# Fitting a nanobody to the helices of a NIPSNAP protein

An arginine on a helix of the target, a NIPSNAP domain-containing protein, offers a binder a positive charge, a long side chain to lie against and a backbone available for hydrogen bonding.

The target sequence is: MITCHLRYVIDPYKLAEFEEYARLWIPIVNRMGGTHHGYFLPSEGANNIAIALFSFPSLAAYEDYRTRMASDPECQAAFELDKHNRSIVSYERSFMRPVLG

The starting nanobody, numbered sequentially along its chain, is: EVQLVESGGRLVRTGGSLRLSCAASGRTSDIFLMGWFRQAPGKEREVVAAILARDGKSWHADFVKGRFTISRDNAKNTVYLQMNSLKPEDTAVYYCAAWLRTSDGFYTAYWGQGTQVTVSS

This is the structural model for those sequences.
Amino acid sequence: MITCHLRYVIDPYKLAEFEEYARLWIPIVNRMGGTHHGYFLPSEGANNIAIALFSFPSLAAYEDYRTRMASDPECQAAFELDKHNRSIVSYERSFMRPVLG
Amino acid sequence: EVQLVESGGRLVRTGGSLRLSCAASGRTSDIFLMGWFRQAPGKEREVVAAILARDGKSWHADFVKGRFTISRDNAKNTVYLQMNSLKPEDTAVYYCAAWLRTSDGFYTAYWGQGTQVTVSS
């Protein structure tokens, strides 16, 4: 089991658009062999940092998921929406060993 | 849930025009995004155009930009794809899709059955 931690720098004027993006991606990841643990948007503190966490059985499973994304129509729709909204300024991706319970 | 019915696909000549329709019924007030997709024989389904329900803003894939236009009639819960300057490579089954906010708060895609467009030389 490996967990992907995504730290997003987002446009603080586009939090609603980022939430739309999150609501699209959670079911996509779950359908495509992952387990999504959620998106965490600004509340108190920095107004432009969001976190997403999701897991795959292995890095090999994650790489397979990445390859399949390019041809998945729901992923394409989510990418096109993000190109339009431009809510994400940058991101950092890290892979971690989970301790979930 | 929502039901989507595409119509308007037919055989047309190269350079011709065609308008596709997609009628939505059911929980249409929960629609977030609608779009047109296509699947040519032996290829993967690909996005053609999409439109946001809340403000009517739309996008078109680069390969159809300037030729195809998505539009929406809010009163009828219907989206259209106006297809101009058709080429043989536009031959495909065209699918309508809608994303709805489900009870768990996520956006879920619903798909129509498709309508065949054939562009002859």

Nothing here is measured; structures and outcomes alike are computed predictions.

That arginine is target Arg23. Binder Tyr107, in CDR3, makes a backbone hydrogen bond with it and lies against target Glu20 and Leu24. Binder Trp99 spans target Leu24, Glu74 and Ala77, while framework residues gather around target Pro73.

## Leu52Lys + Asp104Glu + Thr108Leu

The mutant under evaluation is Leu52Lys + Asp104Glu + Thr108Leu, and it is predicted to bind more tightly than the start. In CDR2, position 52 trades contact with target Leu81 for a salt bridge to Glu20. Binder Leu108 gains nonpolar contact with target Pro27, while binder Glu104 has no steady partner. Either new contact could be responsible, and all three changes enter the current lead.

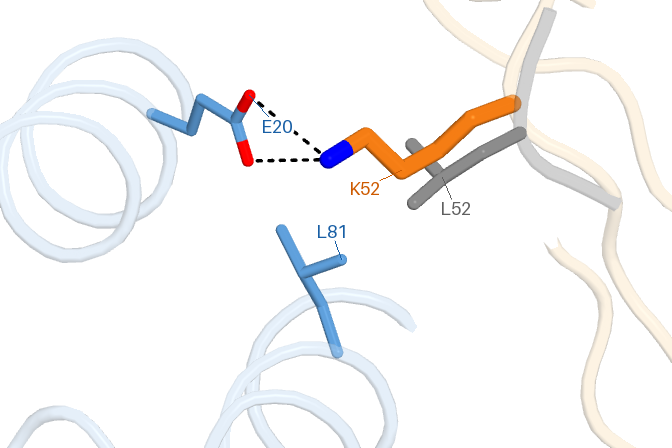
Leu52Lys, with the old side chain gray, the new one orange, and target Glu20 and Leu81 blue. Throughout, dashed lines are the polar contacts of just the one model drawn; the text follows the consensus of the predictions, so the two can differ.

## Trp99Phe + Gly105Lys + Phe106Pro

What Trp99Phe + Gly105Lys + Phe106Pro produces is far weaker predicted binding. The smaller ring at 99 loses target Leu24, and binder positions 105 and 107 lose their hydrogen bonds to target Arg23. Replacing a flexible glycine and adding a rigid proline may distort the loop.

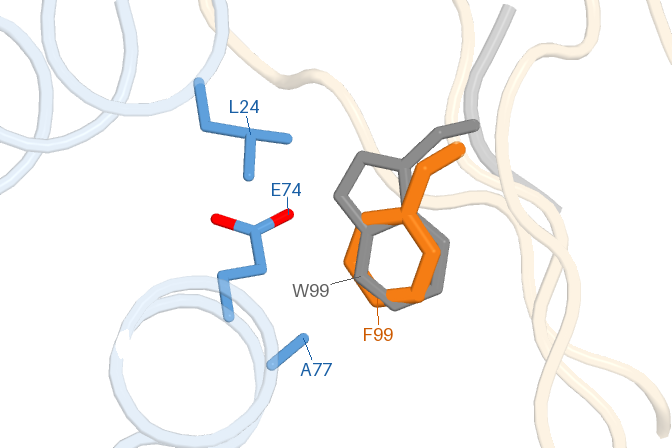
Trp99Phe beside target Leu24, Glu74 and Ala77.

## Trp99Tyr + Phe106Tyr + Tyr107Trp

Given Trp99Tyr + Phe106Tyr + Tyr107Trp, the nanobody will likely bind much worse. The original rings cover the target around Leu24 and Pro27, but the mutant cannot be placed reliably. Aromatic character alone seems insufficient.

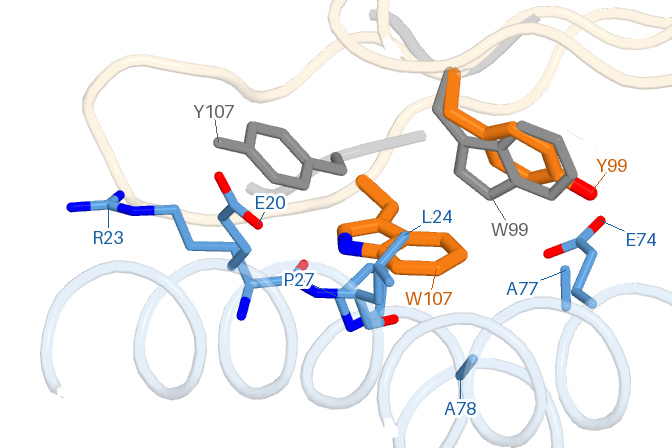
Tyr107Trp and Trp99Tyr overlaid on the earlier pose, near target Arg23, Leu24 and Glu74.

## Arg101His + Phe106Met + Tyr107Asp

The Arg101His + Phe106Met + Tyr107Asp mutant is modelled as a far worse binder than the current lead. Its placement is uncertain. Any relief of repulsion between binder Arg101 and target Arg23 may be outweighed by losing rings and bringing an acid near target Glu20.

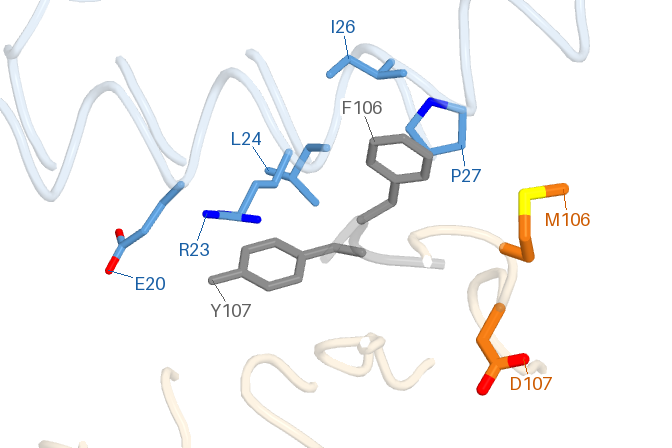
Phe106Met and Tyr107Asp overlaid on the earlier pose, near target Glu20, Arg23 and Pro27.

## Phe106Asn

In predicted binding, Phe106Asn is essentially unchanged. Asparagine keeps the contacts with target Ile26 and Pro27, so a ring seems dispensable there. Binder Arg54 loses its salt bridge to target Glu20, and the change is not kept.

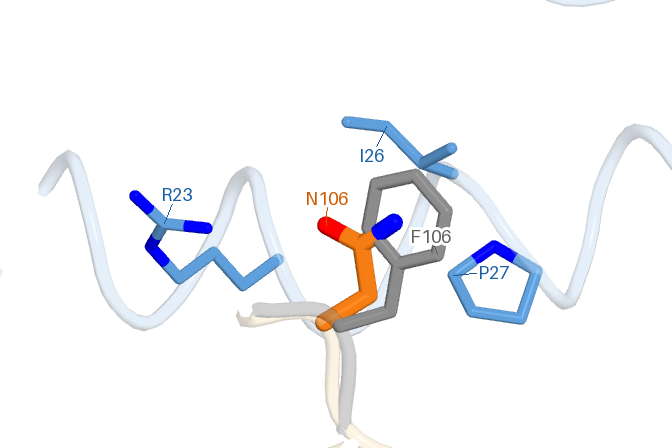
Phe106Asn beside target Arg23, Ile26 and Pro27.

## Ala109His

Here the change is Ala109His, and the computed result is a much looser binder. Alanine sits against target Glu74, whereas histidine leaves no dependable pose, perhaps because there is too little room for a ring.

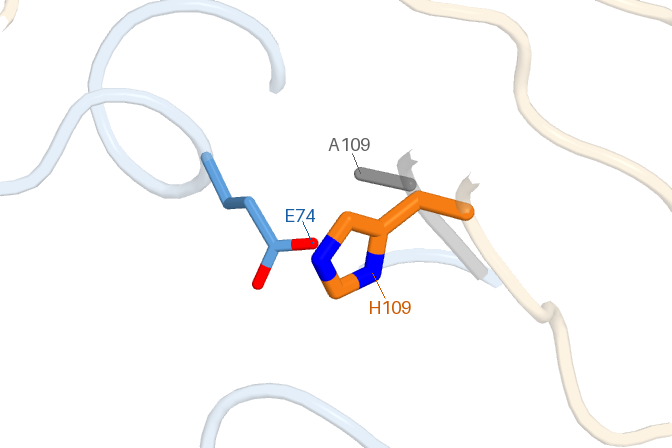
Ala109His beside target Glu74.

## Lys57Phe + Ser58Gly + Tyr107Met

Lys57Phe + Ser58Gly + Tyr107Met yields far weaker modelled binding. Binder Phe57 makes fuller contact with target His84, which position 58 no longer grazes. Binder Met107 keeps the backbone bond to target Arg23 but loses Glu20. That loss or a floppier CDR2 may contribute, though the contacts hardly explain so large a drop.

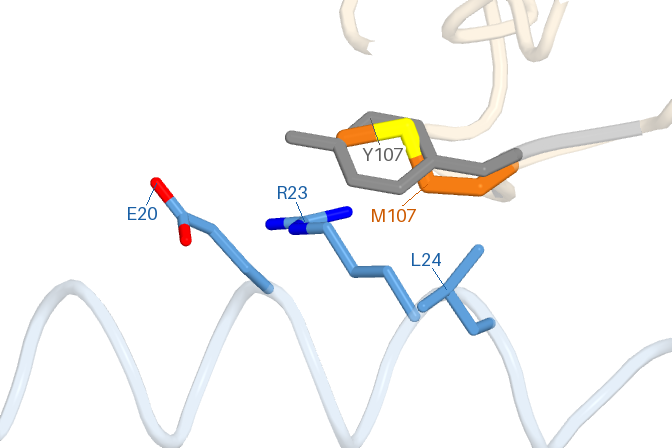
Tyr107Met beside target Glu20, Arg23 and Leu24.

## Phe32Lys + Arg101Asp + Ala109His

With Phe32Lys + Arg101Asp + Ala109His, the nanobody is expected to bind far worse. Position 32, in CDR1, loses target Glu20 and Leu81, and a different pose pairs binder Asp101 with target Arg66 and Arg93. These salt bridges apparently cannot compensate, and Ala109His is already damaging alone.

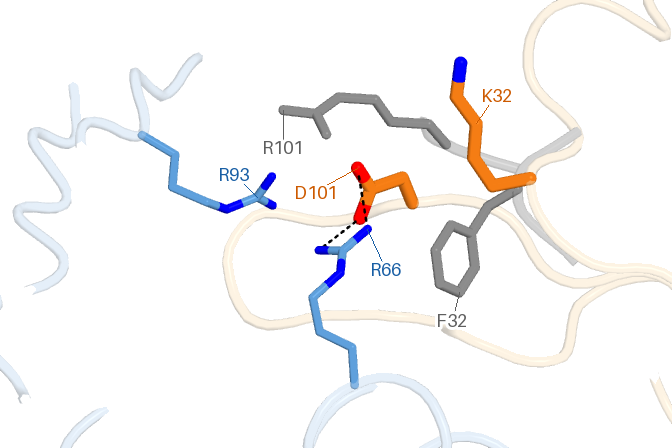
Arg101Asp and Phe32Lys with target Arg66 and Arg93, the old binder overlaid on the new pose.

## Phe32Tyr + Tyr107Thr + Leu108Asp

The Phe32Tyr + Tyr107Thr + Leu108Asp mutant is predicted to be a much poorer binder than the current lead. No trustworthy pose emerges. Threonine probably cannot cover target Leu24 as tyrosine does, and aspartate seems ill suited to the target's nonpolar Pro27.

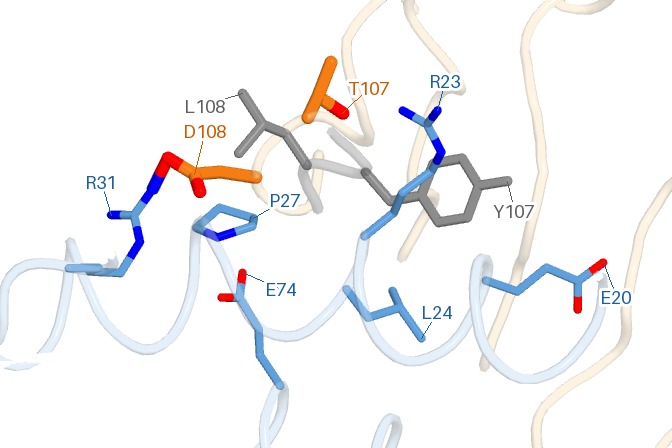
Tyr107Thr and Leu108Asp near target Arg23, Leu24 and Pro27.

## Phe106Tyr

As for computed binding, Phe106Tyr is about unchanged. The residue nevertheless moves from target Ile26 and Pro27 to Glu20, Arg23 and Leu24, bonding to the Arg23 backbone. Binder Arg54 loses target Glu20 and binder Trp99 loses target Glu74, possibly cancelling any gain. The current lead keeps phenylalanine.

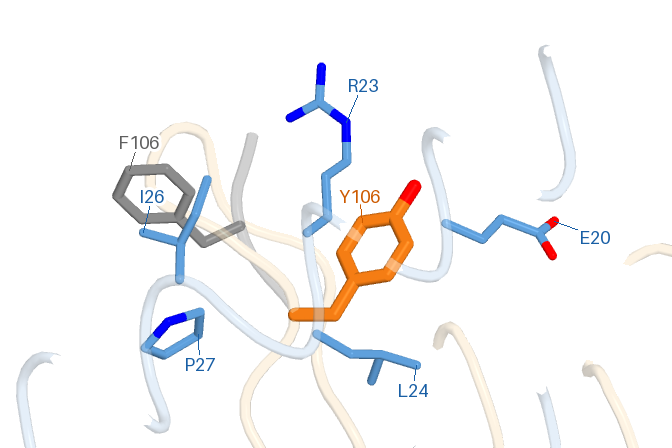
Phe106Tyr with target Glu20, Arg23, Leu24, Ile26 and Pro27.

## Phe106Trp

It is Phe106Trp under test, and the result is predicted to bind more loosely than the current lead. Tryptophan also moves to target Glu20 and Arg23, but lacks tyrosine's contact with Leu24, suggesting that the larger ring seats less well.

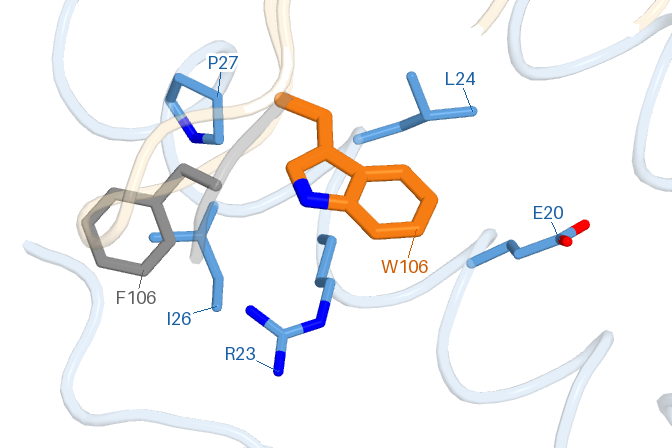
Phe106Trp with target Glu20, Arg23, Leu24, Ile26 and Pro27.

## Trp99Asp + Phe106His + Tyr107Phe

What comes of Trp99Asp + Phe106His + Tyr107Phe is much weaker computed binding. The complex is too uncertain to read, but replacing tryptophan with an acid beside target Glu74 is a plausible cause.

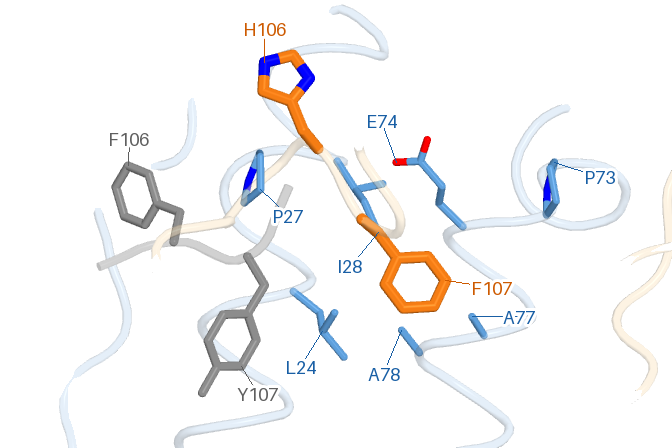
Tyr107Phe and Phe106His overlaid on the earlier pose, near target Leu24, Pro27 and Glu74.

## Tyr107Arg

If the nanobody carries Tyr107Arg, it is expected to bind better, and this becomes the current lead. The pose shifts, and CDR3 contacts slip along by one residue. Binder Arg107 lies on target Pro27, leaving the patch at Glu20, Arg23 and Leu24, backbone bond included, to binder Phe106. Binder Leu108 moves to target Pro73 and Glu74, and binder Glu104 reaches target Pro27 and Asn30.

Some contacts go, including binder Arg54 with target Glu20 and binder Trp99 with target Leu24. The new arginine forms no salt bridge, so the benefit probably comes from the rearranged loop.

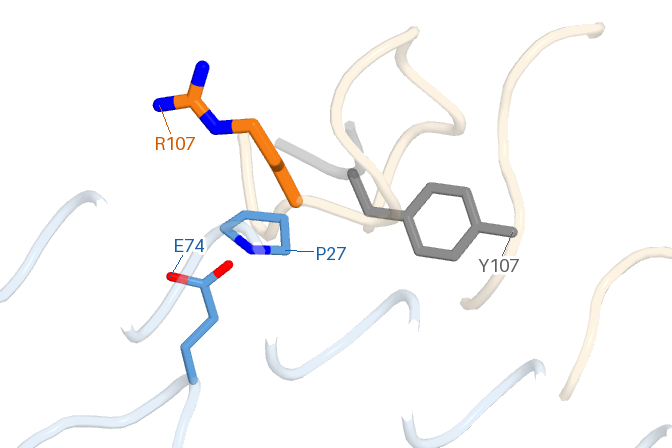
Tyr107Arg with target Pro27 and Glu74, the old binder overlaid on the new pose.

## Leu108Phe

The Leu108Phe mutant is modelled as a far worse binder than the current lead. Leucine fits against target Pro73 and Glu74, its backbone hydrogen bonding to the latter. Phenylalanine gives no reliable pose and may be too bulky for that close approach.

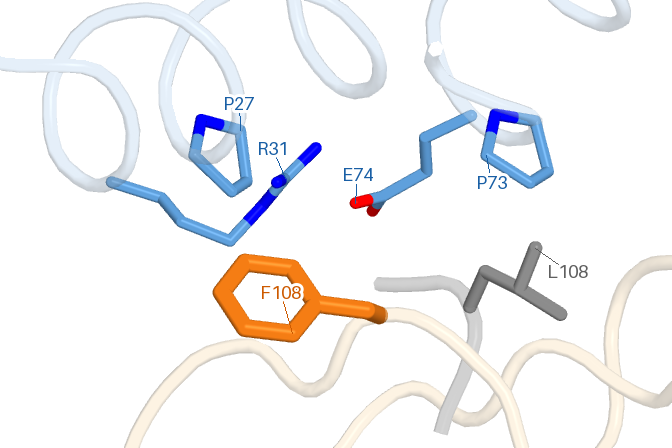
Leu108Phe overlaid on the earlier pose, near target Pro27, Arg31, Pro73 and Glu74.

## Glu104Tyr

In predicted binding, Glu104Tyr is severely impaired. Glutamate rests on target Pro27 and hydrogen bonds to Asn30, whereas tyrosine only brushes target Ile26. A position that began without a steady partner now appears important.

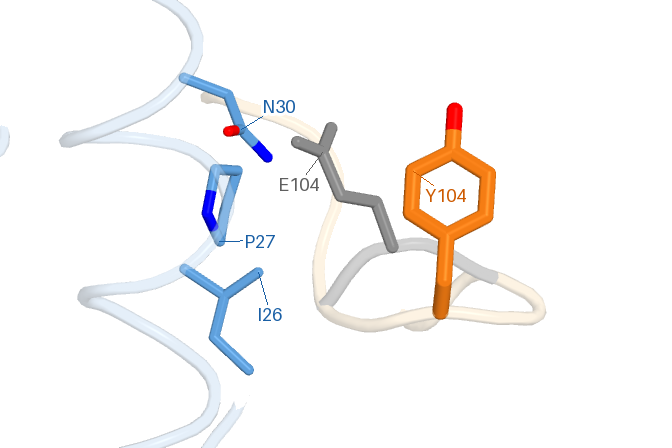
Glu104Tyr beside target Ile26, Pro27 and Asn30.

## Asp30Ser + Phe106Tyr + Arg107Tyr

The mutant here is Asp30Ser + Phe106Tyr + Arg107Tyr, and it is computed to bind more loosely than the current lead. Binder position 30 has no steady contact either way, and 106 and 107 keep their partners, but binder Glu104 loses target Pro27 and Asn30. The cost may therefore be indirect.

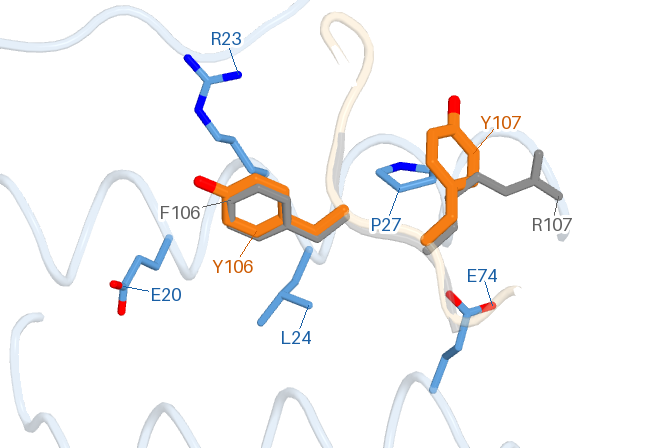
Phe106Tyr and Arg107Tyr near target Arg23, Leu24, Pro27 and Glu74.

## Leu33Met + Phe106Tyr + Arg107Lys

Leu33Met + Phe106Tyr + Arg107Lys produces tighter predicted binding, and all three changes join the current lead. Binder position 33 still makes no steady contact, 106 and 107 keep their partners, and binder Leu108 loses target Pro73, so the contacts do not explain the gain. Binder Glu104 keeps its hold this time despite the same Tyr106, hinting that a flexible, positive side chain at 107 supports this loop arrangement.

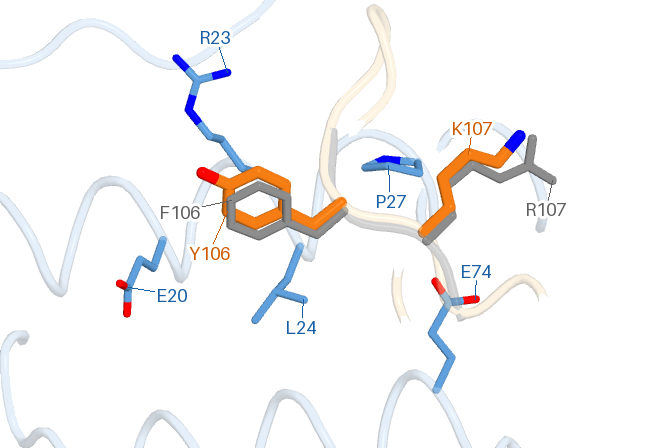
Phe106Tyr and Arg107Lys near target Arg23, Leu24, Pro27 and Glu74.

## Trp99Asn

Given Trp99Asn, the nanobody is expected to bind far worse. Tryptophan covers target Ala77, and with asparagine no convincing pose remains. A small polar side chain probably cannot fill that space or brace CDR3.

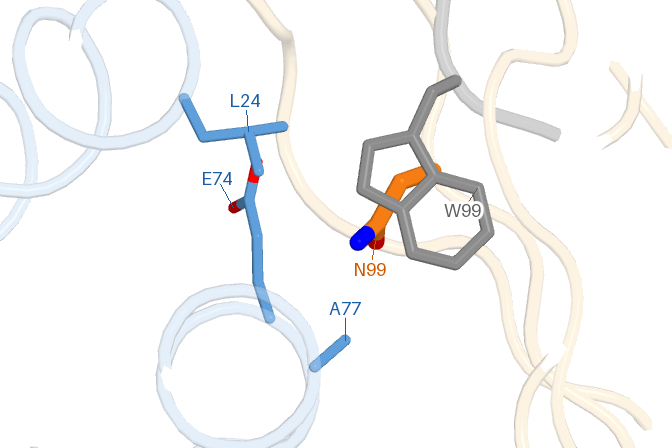
Trp99Asn beside target Leu24, Glu74 and Ala77.

## What this target wants from a binder

The best design is the start with Leu33Met + Leu52Lys + Asp104Glu + Phe106Tyr + Tyr107Lys + Thr108Leu. It is predicted to bind far better than the start, with a confidently modelled interface.

Its sequence is: EVQLVESGGRLVRTGGSLRLSCAASGRTSDIFMMGWFRQAPGKEREVVAAIKARDGKSWHADFVKGRFTISRDNAKNTVYLQMNSLKPEDTAVYYCAAWLRTSEGYKLAYWGQGTQVTVSS

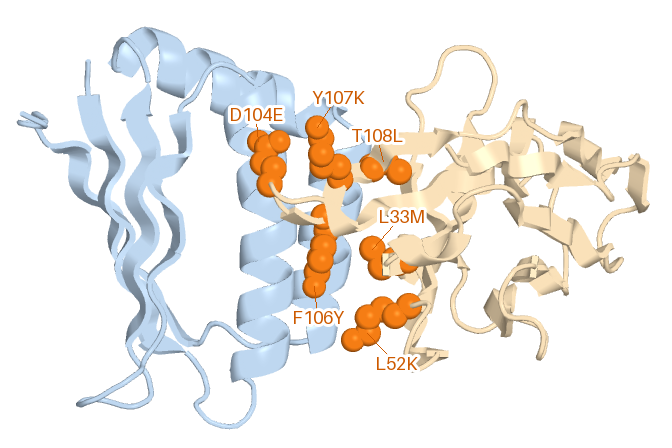
The final complex, with the target pale blue, the binder pale orange and side chains that differ from the start as orange spheres.

The predictions favor a CDR3 that sets phenylalanine or tyrosine, here at 106, against target Glu20, Arg23 and Leu24, with a backbone bond to Arg23. Around it, they favor glutamate at 104 for target Asn30, lysine or arginine at 107 over target Pro27, leucine at 108 against target Glu74, and tryptophan at 99 over target Ala77.

Outside CDR3, binder Lys52 pairs with target Glu20, though its contribution is never isolated. Binder Phe37, Arg45 and Trp111 surround target Pro73, and binder Trp59 covers target Glu80, Leu81 and His84; these positions are untested.

The predictions argue against shrinking binder position 99, putting tryptophan at 106, or placing rings at 104, 108 or 109. They also suggest rechecking contacts whenever the pose shifts, since the same position may then face different chemistry.